The target was TsaB, the tRNA threonylcarbamoyladenosine biosynthesis protein from Gammaproteobacteria.

Target sequence: MTNILAIETSSVYCSIGLAKNKEIYIEHSQEENTHGKNIFGFIDNLLEKSQLEKEELDFIALSVGPGSFTGLRVGCSVAQGLAFGLQKKILPLSSLMVLAQTVFLEHKAKELFIVKEAHMNDLYVGKFIRKNNDIALPLINDTAIKKTELSDFISSDNKEAICSDCHEFLDYLIKPSLLETNNHAKGLLHLASYLDDKDARLKNPEEVYPAYLSGTDQWKRAK

Starting minibinder: MSILEILEIIEEILDEPEESNKEGIRAAIDFLEKIIEKNKDSDNGKALKLLKRIIENFSDDDDEDAEEVKIVVKWFIKLFKDRIEKKE

Here is the predicted structure of the unmutated complex.
């Protein structure tokens, strides 16, 4: 029996999940940019609804980015504090992987491109394949590219599914297959429950940092 | 100074109503730097280093994030106090 708390704050929504073995509980914000306001109440509500004490958690799953700087700072700090105080580990996962997992739970696609808008006309890009238990596995490392490079990443005649928040940069595609969803704690919980290598990915809380794909690493310490 | 007294001082620094949130964050970091230097390699030293990093997450941002740092720090302090008490 495995009890998992999932913290997905890489987007504008605060999405927190709890798995009590096979039972899934979710809190997902309706308002944007309310991570700090909602996260603690959401965790308390999930523990109450599941009838778990925080000490009964086995580990914390965390979406580490790329994504919202404010959301990532809040989510990472809460996960670190909770895991350290409880002497538990964190499962750090890419926010693009979590989004892909959310897509695979909602849609039938076999392969998926992720294209998310980053700052200054850059794009976060990823490519994923659905494997056993609908697990989303990356085919490439998460990367940041210039918008002018997008056609090198996805050819104009591509027929594979694309999930994107910036469709205006996809106009060059001929009849694209566009799928709509947002990062969600259910995707993070699914990865945390079914990834074959999850134990090898667990980290001590002091080892976990937000993942940055551009030159915005002010959150990382030089020391 | 006990770890509990150190944690209470951090809370007081961050809660001072007449300082800007950015000034409170800087003061908390400065205090932690002094204490950590004197207490390397203990379990309490590891907790204080993590607390400092949590506070530093907001030191380069606008004052509007400072309320979130207070909430996160209070959550961490409560959890760590509970951990100490369970060892007792």
């Amino acid at each position: 029996m495995t009890n998992i708390l999932a913290i997905e704050t890489s987007s504008v929504y605060c999405s927190i999940g709890l798995a009590k073995n096979k039972e899934i509980y979710i809190e997902h914000s309706q308002e944007e940019n309310t991570h700090g306001k909602n996260i603690f109440g959401f965790i308390d509500n999930l523990l109450e609804k599941s009838q778990l004490e925080k000490e009964e958690l086995d580990f914390i799953a965390l979406s580490v980015g790329p994504g919202s700087f404010t959301g990532l700072r809040v989510g990472c700090s809460v996960a670190q504090g909770l895991a350290f105080g409880l002497q538990k580990k964190i499962l750090p996962l890419s926010s693009l992987m979590v989004l892909a997992q959310t897509v695979f739970l909602e849609h039938k696609a076999k392969e998926l491109f992720i294209v998310k808008e980053a700052h200054m006309n850059d794009l976060y890009v990823g490519k994923f394949i659905r494997k056993n238990n609908d697990i989303a596995l990356p085919l490439i490392n998460d990367t940041a590219i210039k918008k002018t490079e997008l056609s090198d990443f996805i050819s104009s005649d591509n027929k594979e599914a694309i999930c994107s928040d910036c469709h205006e940069f996809l106009d060059y595609l001929i009849k694209p297959s566009l799928l709509e969803t947002n990062n969600h704690a259910k995707g993070l919980l699914h990865l945390a429950s079914y990834l074959d290598d999850k134990d090898a990915r667990l980290k001590n809380p002091e080892e976990v940092y937000p993942a940055y794909l551009s030159g915005t690493d002010q959150w990382k310490r030089a020391k | 100074m006990s770890i509990l007294e150190i944690l209470e001082i951090i809370e007081e620094i961050l809660d001072e109503p007449e300082e800007s949130n950015k000034e409170g964050i800087r003061a908390a970091i400065d205090f932690l730097e002094k204490i950590i230097e004197k207490n390397k390699d203990s379990d309490n030293g590891k907790a204080l280093k993590l607390l400092k990093r949590i506070i530093e997450n907001f030191s380069d941002d606008d004052d509007e994030d400072a309320e979130e740092v207070k909430i996160v720090v209070k959550w961490f302090i409560k959890l760590f106090k509970d951990r100490i008490e369970k060892k007792e």

All structures and binding effects described here were predicted by computation, not measured in the laboratory.

## Asp61Asn

Asp61, in a binder loop, formed a salt bridge with the target's Arg73. From what the model said, Asp61Asn likely had little effect on binding, and the starting design remained the template. The asparagine hydrogen-bonded to the same arginine, so a neutral polar partner apparently sufficed.

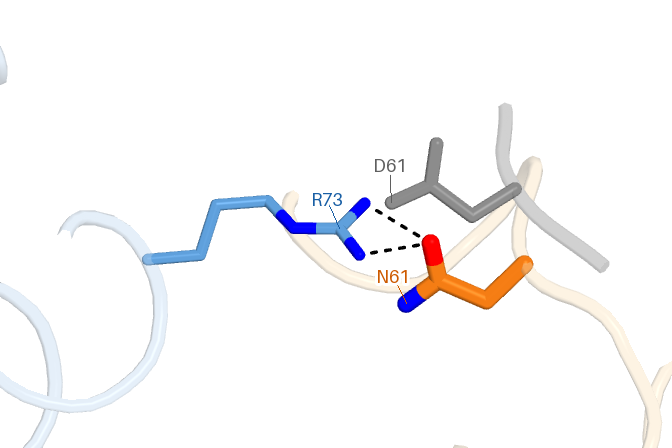
Asp61Asn beside target Arg73, with the old side chain gray, the new one orange and the target's residue blue. Here and below, any dashes link polar atoms that lie close in one sampled model; only those that persist from model to model count as bonds in the text.

## Leu32Val

Leu32, on binder helix 2, had no lasting contact with the target. The model said Leu32Val left the interface about as strong, and it was not kept. Valine also stayed clear of the target, although elsewhere binder Asn57 lost its hydrogen bond to target Ser77.

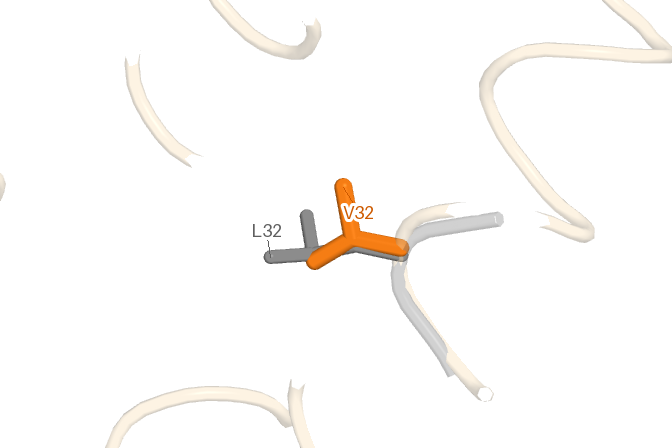
Leu32Val, with no target residue near enough to draw.

## Arg53Pro

Arg53, on binder helix 3, hydrogen-bonded to the target's Tyr209 and the backbone of its Pro205 and Glu206. With Arg53Pro, the complex was predicted to be less stable, so the template stood. Proline held none of those contacts, and the binder shifted. Lacking a backbone NH, proline may also have disturbed the helix.

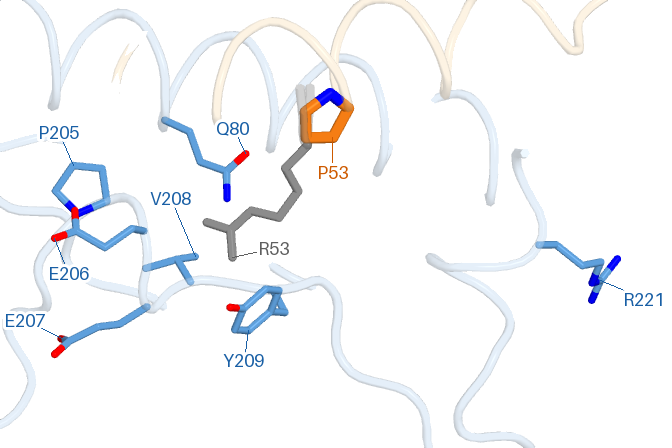
Arg53Pro near target Pro205, Glu206, Val208 and Tyr209.

## Leu50Met

Leu50, also on helix 3, rested against the target's Gln80 and Phe84. Leu50Met seemed to enhance predicted affinity greatly, and this variant became the template.

Methionine kept both contacts and reached target Pro205 and Glu206, probably because its longer, flexible chain fitted where branched leucine could not. Binder Asn57 gained a hydrogen bond to target Gln80, while binder Glu68 and Trp75 settled against target Val74 and Gly81, respectively. Binder Arg53 gave up its hydrogen bonds to target Glu206 and Tyr209.

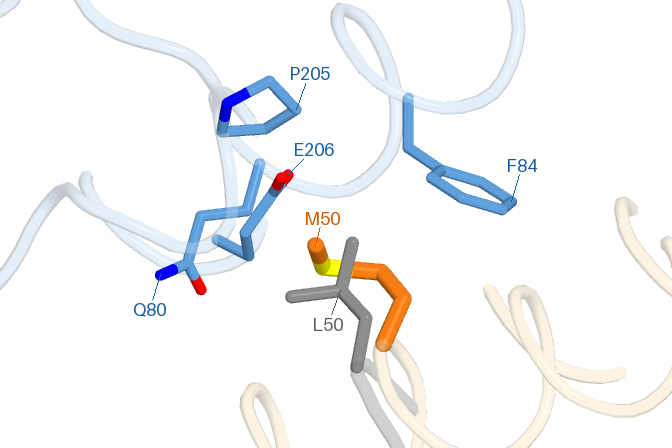
Leu50Met among target Gln80, Phe84, Pro205 and Glu206.

## Asn57Ser

Asn57, on helix 3, hydrogen-bonded to target Ser77 and Gln80 and, through its backbone, to target Arg73. By the model's account, Asn57Ser likely diminished binding, and asparagine stayed. Of those bonds, serine lost only the one to Gln80, suggesting that it was too short to bridge both side-chain partners.

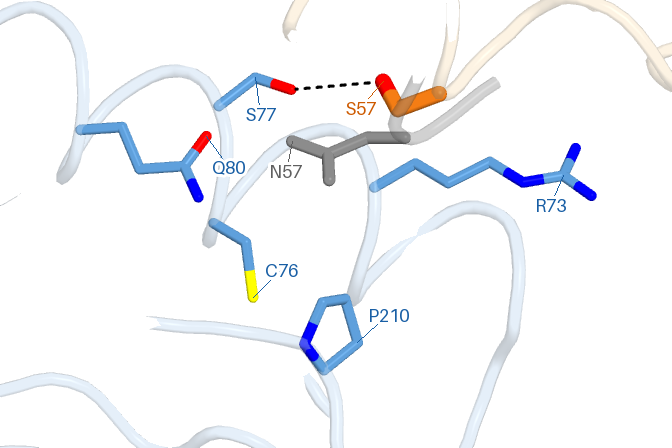
Asn57Ser with target Arg73, Ser77 and Gln80.

## Ile54Val, Asp61Glu and Glu64Ile

Ile54 on helix 3 touched target Gln80; in the binder loop, Asp61 paired with target Arg73 and Glu64 had no steady partner. The model said Ile54Val, Asp61Glu and Glu64Ile together weakened the interface severely, and all were dropped.

Val54 met target Ser77 instead, Glu61 kept the salt bridge, and Ile64 only grazed target Gly36. The binder moved, and its Asp65 lost hold of target Thr70 and Arg73. That displacement may explain the cost, but no single mutation could be blamed.

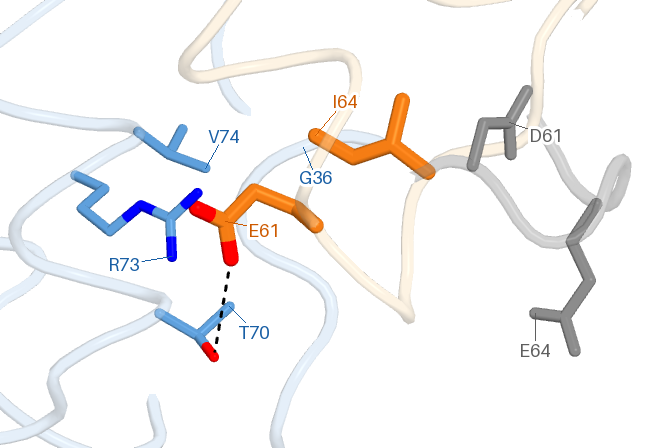
Asp61Glu and Glu64Ile near target Gly36, Thr70, Arg73 and Val74, with the old binder laid onto the new pose.

## Asp65Asn

The loop's Asp65 lay against target Thr70 and formed a salt bridge with target Arg73. With Asp65Asn, the complex was expected to be about as stable as before, and the template was unchanged. Asparagine only brushed those residues, so this salt bridge appeared dispensable.

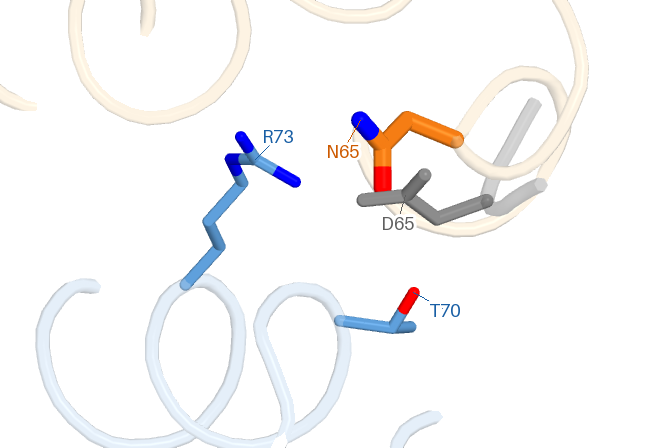
Asp65Asn beside target Thr70 and Arg73.

## Asp60Glu

Asp60, in the same loop, made glancing contact with target Arg73. Asp60Glu seemed to leave modelled affinity intact and was not adopted. Glutamate just reached target Arg221, and binder Phe58 gained contact with target Val74. Presumably neither acid engaged the target enough to matter.

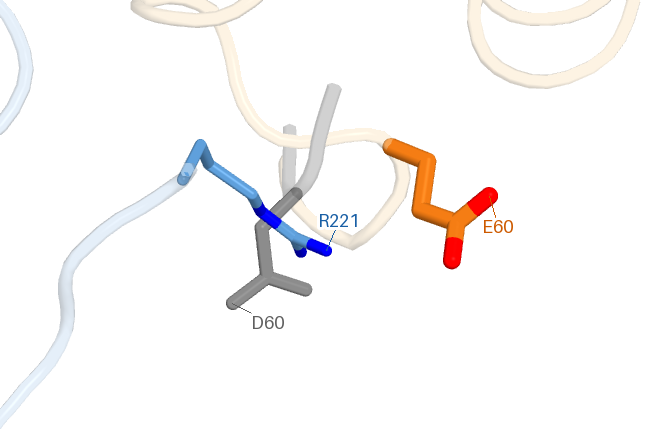
Asp60Glu near target Arg221, with the old binder superposed on the new pose.

## Ala47Thr, Ser59Glu and Asp60Gly

Ala47 on helix 3 sat against target Phe84; the loop's Ser59 had no steady partner, and its Asp60 skimmed target Arg73. According to the model, Ala47Thr, Ser59Glu and Asp60Gly together likely enhanced binding, and all three joined Met50 in the template.

Thr47 stayed on Phe84, Glu59 and Gly60 scarcely reached Arg73, and binder Phe58 gained contact with target Val74. Threonine may have covered more of the aromatic ring, or glycine eased the loop, but neither was tested alone. The Val74 contact had also appeared with Asp60Glu, without benefit.

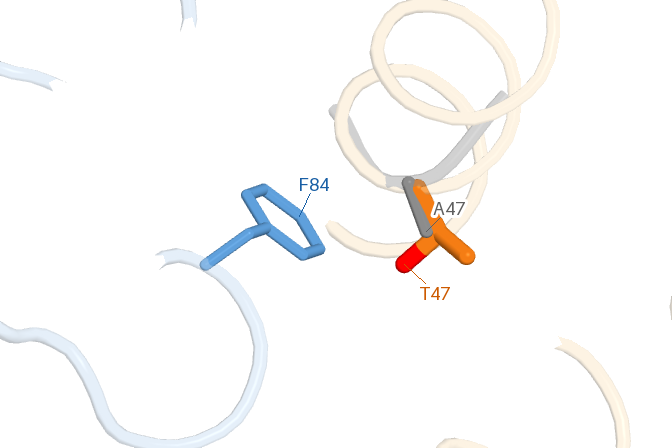
Ala47Thr against target Phe84.

## Asp61Met, Asp65Asn and Val72Ala

In this template, Asp61 had no steady partner, Asp65 held target Thr70 and Arg73, and Val72 on helix 4 lightly touched target Phe40, Ser77 and Val78. The model said Asp61Met, Asp65Asn and Val72Ala weakened the interface, so none was kept.

Met61 lay on target Thr70 and Val74, Asn65 disengaged, and Ala72 met target Phe40. The binder shifted, breaking the hydrogen bonds from its Arg53 and Asn57 to target Val208 and Gln80. Shrinking Val72 may have let it settle differently, though that mutation was not isolated.

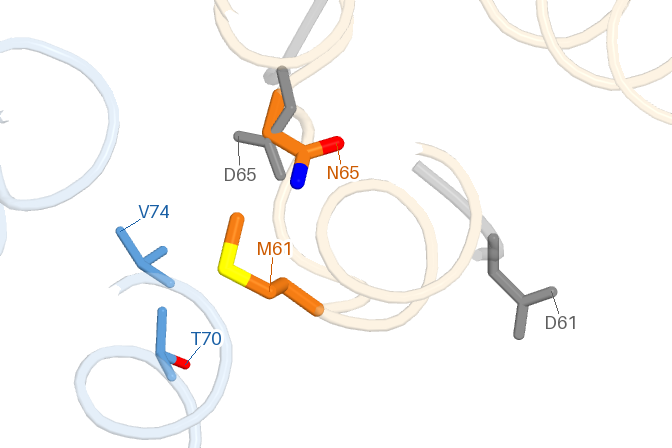
Asp65Asn and Asp61Met near target Thr70 and Val74, with the old binder laid onto the new pose.

## Glu64Asp

The loop's Glu64 made no persistent target contact. With Glu64Asp, the computed complex was about as stable as before, and the template stood. Aspartate found no partner either, so shortening the acid probably changed little.

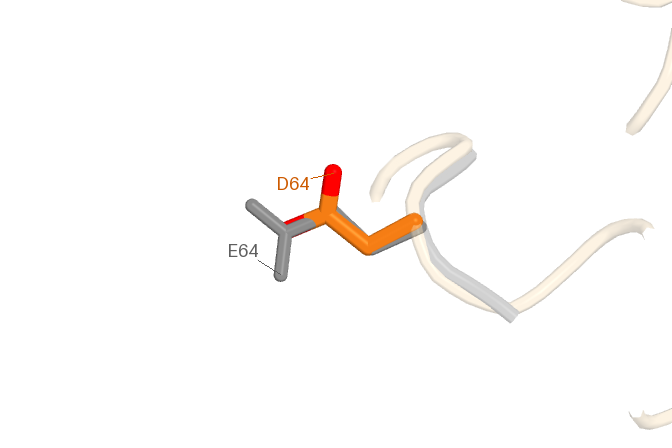
Glu64Asp, with no target residue close enough to show.

## Asp61Met

The loop's unengaged Asp61 was next mutated alone. Asp61Met seemed to leave predicted affinity intact and was not carried forward. Methionine leaned on target Thr70 and Arg73, but binder Asp65 lost its salt bridge and binder Glu68 its contact with Thr70, perhaps an even trade. This mutation alone did not explain the loss seen alongside Asp65Asn and Val72Ala.

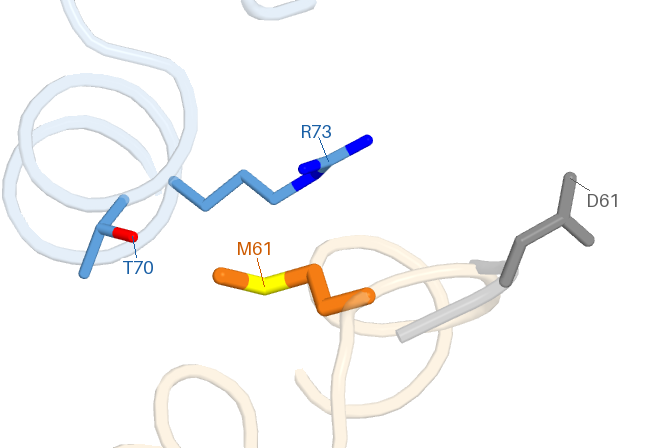
Asp61Met beside target Thr70 and Arg73, with the old binder superposed on the new pose.

## Glu19Leu, Lys46Arg and Glu68Ala

Binder Glu19 lay in a loop off the interface, Lys46 on helix 3 grazed target Phe84, and Glu68 on helix 4 rested on target Thr70 and Val74. From what the model said, Glu19Leu, Lys46Arg and Glu68Ala likely diminished binding, and they were discarded.

Arg46 lay against Phe84 and formed a salt bridge with target Glu206, whereas Ala68 hardly reached Val74. Lost packing at position 68 may have outweighed the gain, although the three effects could not be separated.

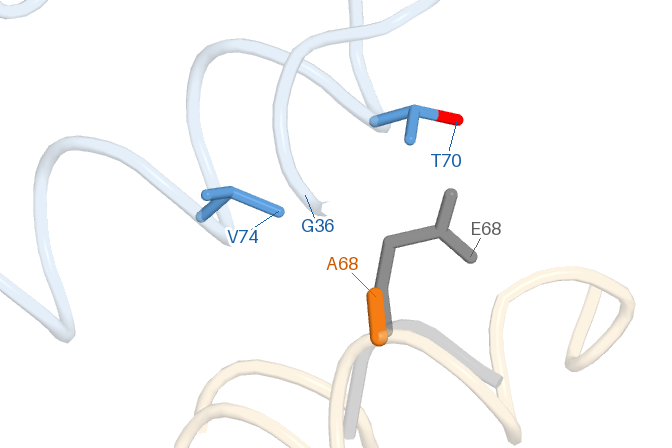
Glu68Ala near target Gly36, Thr70 and Val74.

## Asp62Glu

Asp62 was another binder loop residue without a steady partner. The model said Asp62Glu left the interface about as strong, and the template was retained. The longer acid only brushed target Phe69, probably too lightly to contribute.

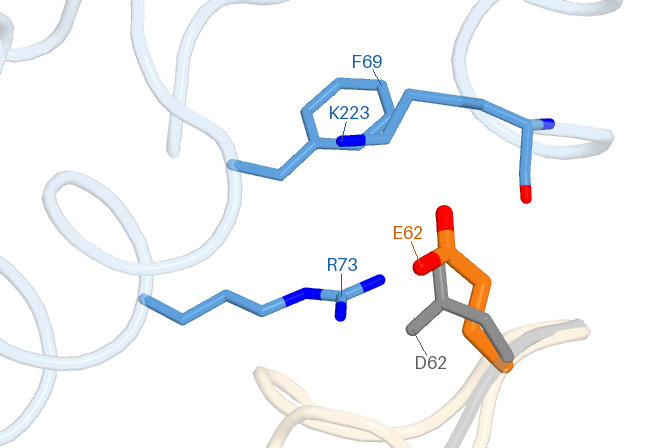
Asp62Glu with target Phe69, Arg73 and Lys223.

## Arg53Met, Phe58His and Phe76Val

On helix 3, Arg53 bonded to the backbone of target Val208 and lay against target Tyr209, while Phe58 covered target Arg73, Val74 and Ser77. Phe76 on helix 4 touched target Gly81 and Phe84. With Arg53Met, Phe58His and Phe76Val, the complex was predicted to be about as stable, and the template stayed.

Met53 lay along target Glu206 and Tyr209, His58 hydrogen-bonded to Ser77, and Val76 kept only Gly81. Binder Glu68 also bonded to the backbone of target Gly36. The new contacts may have offset those lost.

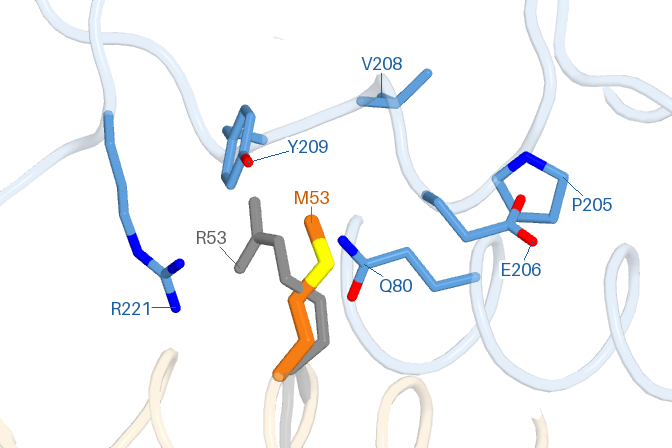
Arg53Met near target Glu206, Val208 and Tyr209.

## Arg53Leu, Ile54His and Leu79Tyr

Binder Arg53 engaged target Val208 and Tyr209, neighbouring Ile54 skimmed target Ser77, Gln80 and Gly81, and Leu79 on helix 4 touched target Lys54. Arg53Leu, Ile54His and Leu79Tyr seemed to diminish predicted affinity drastically and were rejected. The binder could not be placed reliably, so contacts offered no explanation.

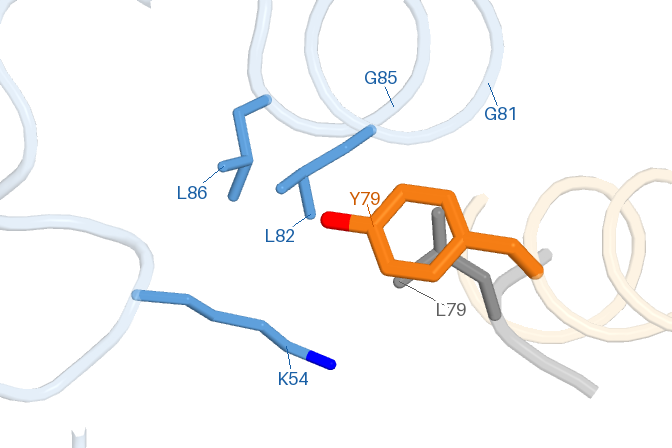
Leu79Tyr with target Lys54, Leu82 and Gly85.

## Phe76Leu

Binder Phe76 spanned target Gly81 and Phe84. By the model's reckoning, Phe76Leu likely diminished binding, so phenylalanine remained. Leucine kept Gly81 but missed Phe84, and binder Trp75 lost its own contact with Gly81. A broad ring probably suited the surface left open by glycine. Valine had been tolerated here, but only with other mutations that may have compensated.

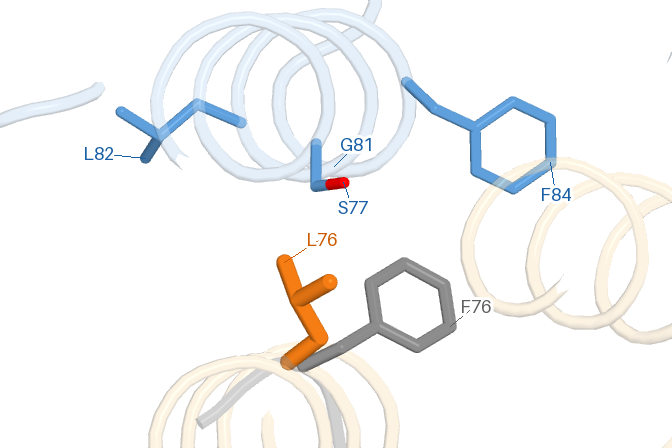
Phe76Leu facing target Ser77, Gly81, Leu82 and Phe84.

## Met50Phe, Glu56Asp and Val72Gly

On helix 3, Met50 touched target Gln80 and Phe84, and Glu56 had no steady partner; Val72 on helix 4 skimmed target Phe40, Ser77 and Val78. The model said Met50Phe, Glu56Asp and Val72Gly weakened the interface greatly, and none was kept.

Phe50 retained methionine's partners, while Asp56 grazed target Arg73 and Gly72 grazed Phe40. The binder shifted, again losing its hydrogen bonds to target Val208 and Gln80. This echoed the variant containing Val72Ala and hinted that position 72 helped seat the binder, though the rigid ring at 50 could also have contributed.

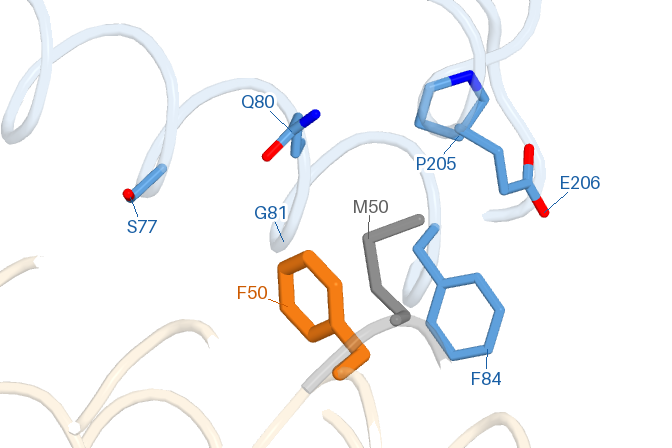
Met50Phe among target Gln80, Phe84, Pro205 and Glu206.

## The resulting design

The best design carried Ala47Thr, Leu50Met, Ser59Glu and Asp60Gly. It was predicted to bind far better than the start, with a confidently modelled interface.

Final sequence: MSILEILEIIEEILDEPEESNKEGIRAAIDFLEKIIEKNKDSDNGKTLKMLKRIIENFEGDDDEDAEEVKIVVKWFIKLFKDRIEKKE

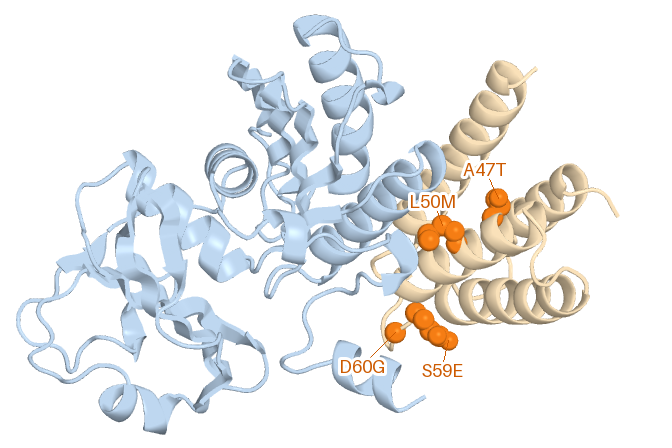
The final complex, with the target pale blue, the binder pale orange and side chains that differ from the start as orange spheres.

The predictions favored a binder whose helices 3 and 4 covered the target from Arg73 to Gly85. The clearest preferences were flexible methionine at 50 against target Gln80 and Phe84, asparagine at 57 bridging target Ser77 and Gln80, and phenylalanine at 76 over target Gly81 and Phe84. Binder Thr47, favored together with Glu59 and Gly60, also met Phe84. Binder Ile71 and Trp75 covered target Phe40 but were never varied.

Single mutations at loop positions 60, 61, 62, 64 and 65 made little predicted difference, even when they removed a salt bridge. The predictions argued against proline at 53, serine at 57 and leucine at 76. More tentatively, since these came only in combinations, they disfavored replacing binder Ile54 or trimming the side chains at 68 and 72.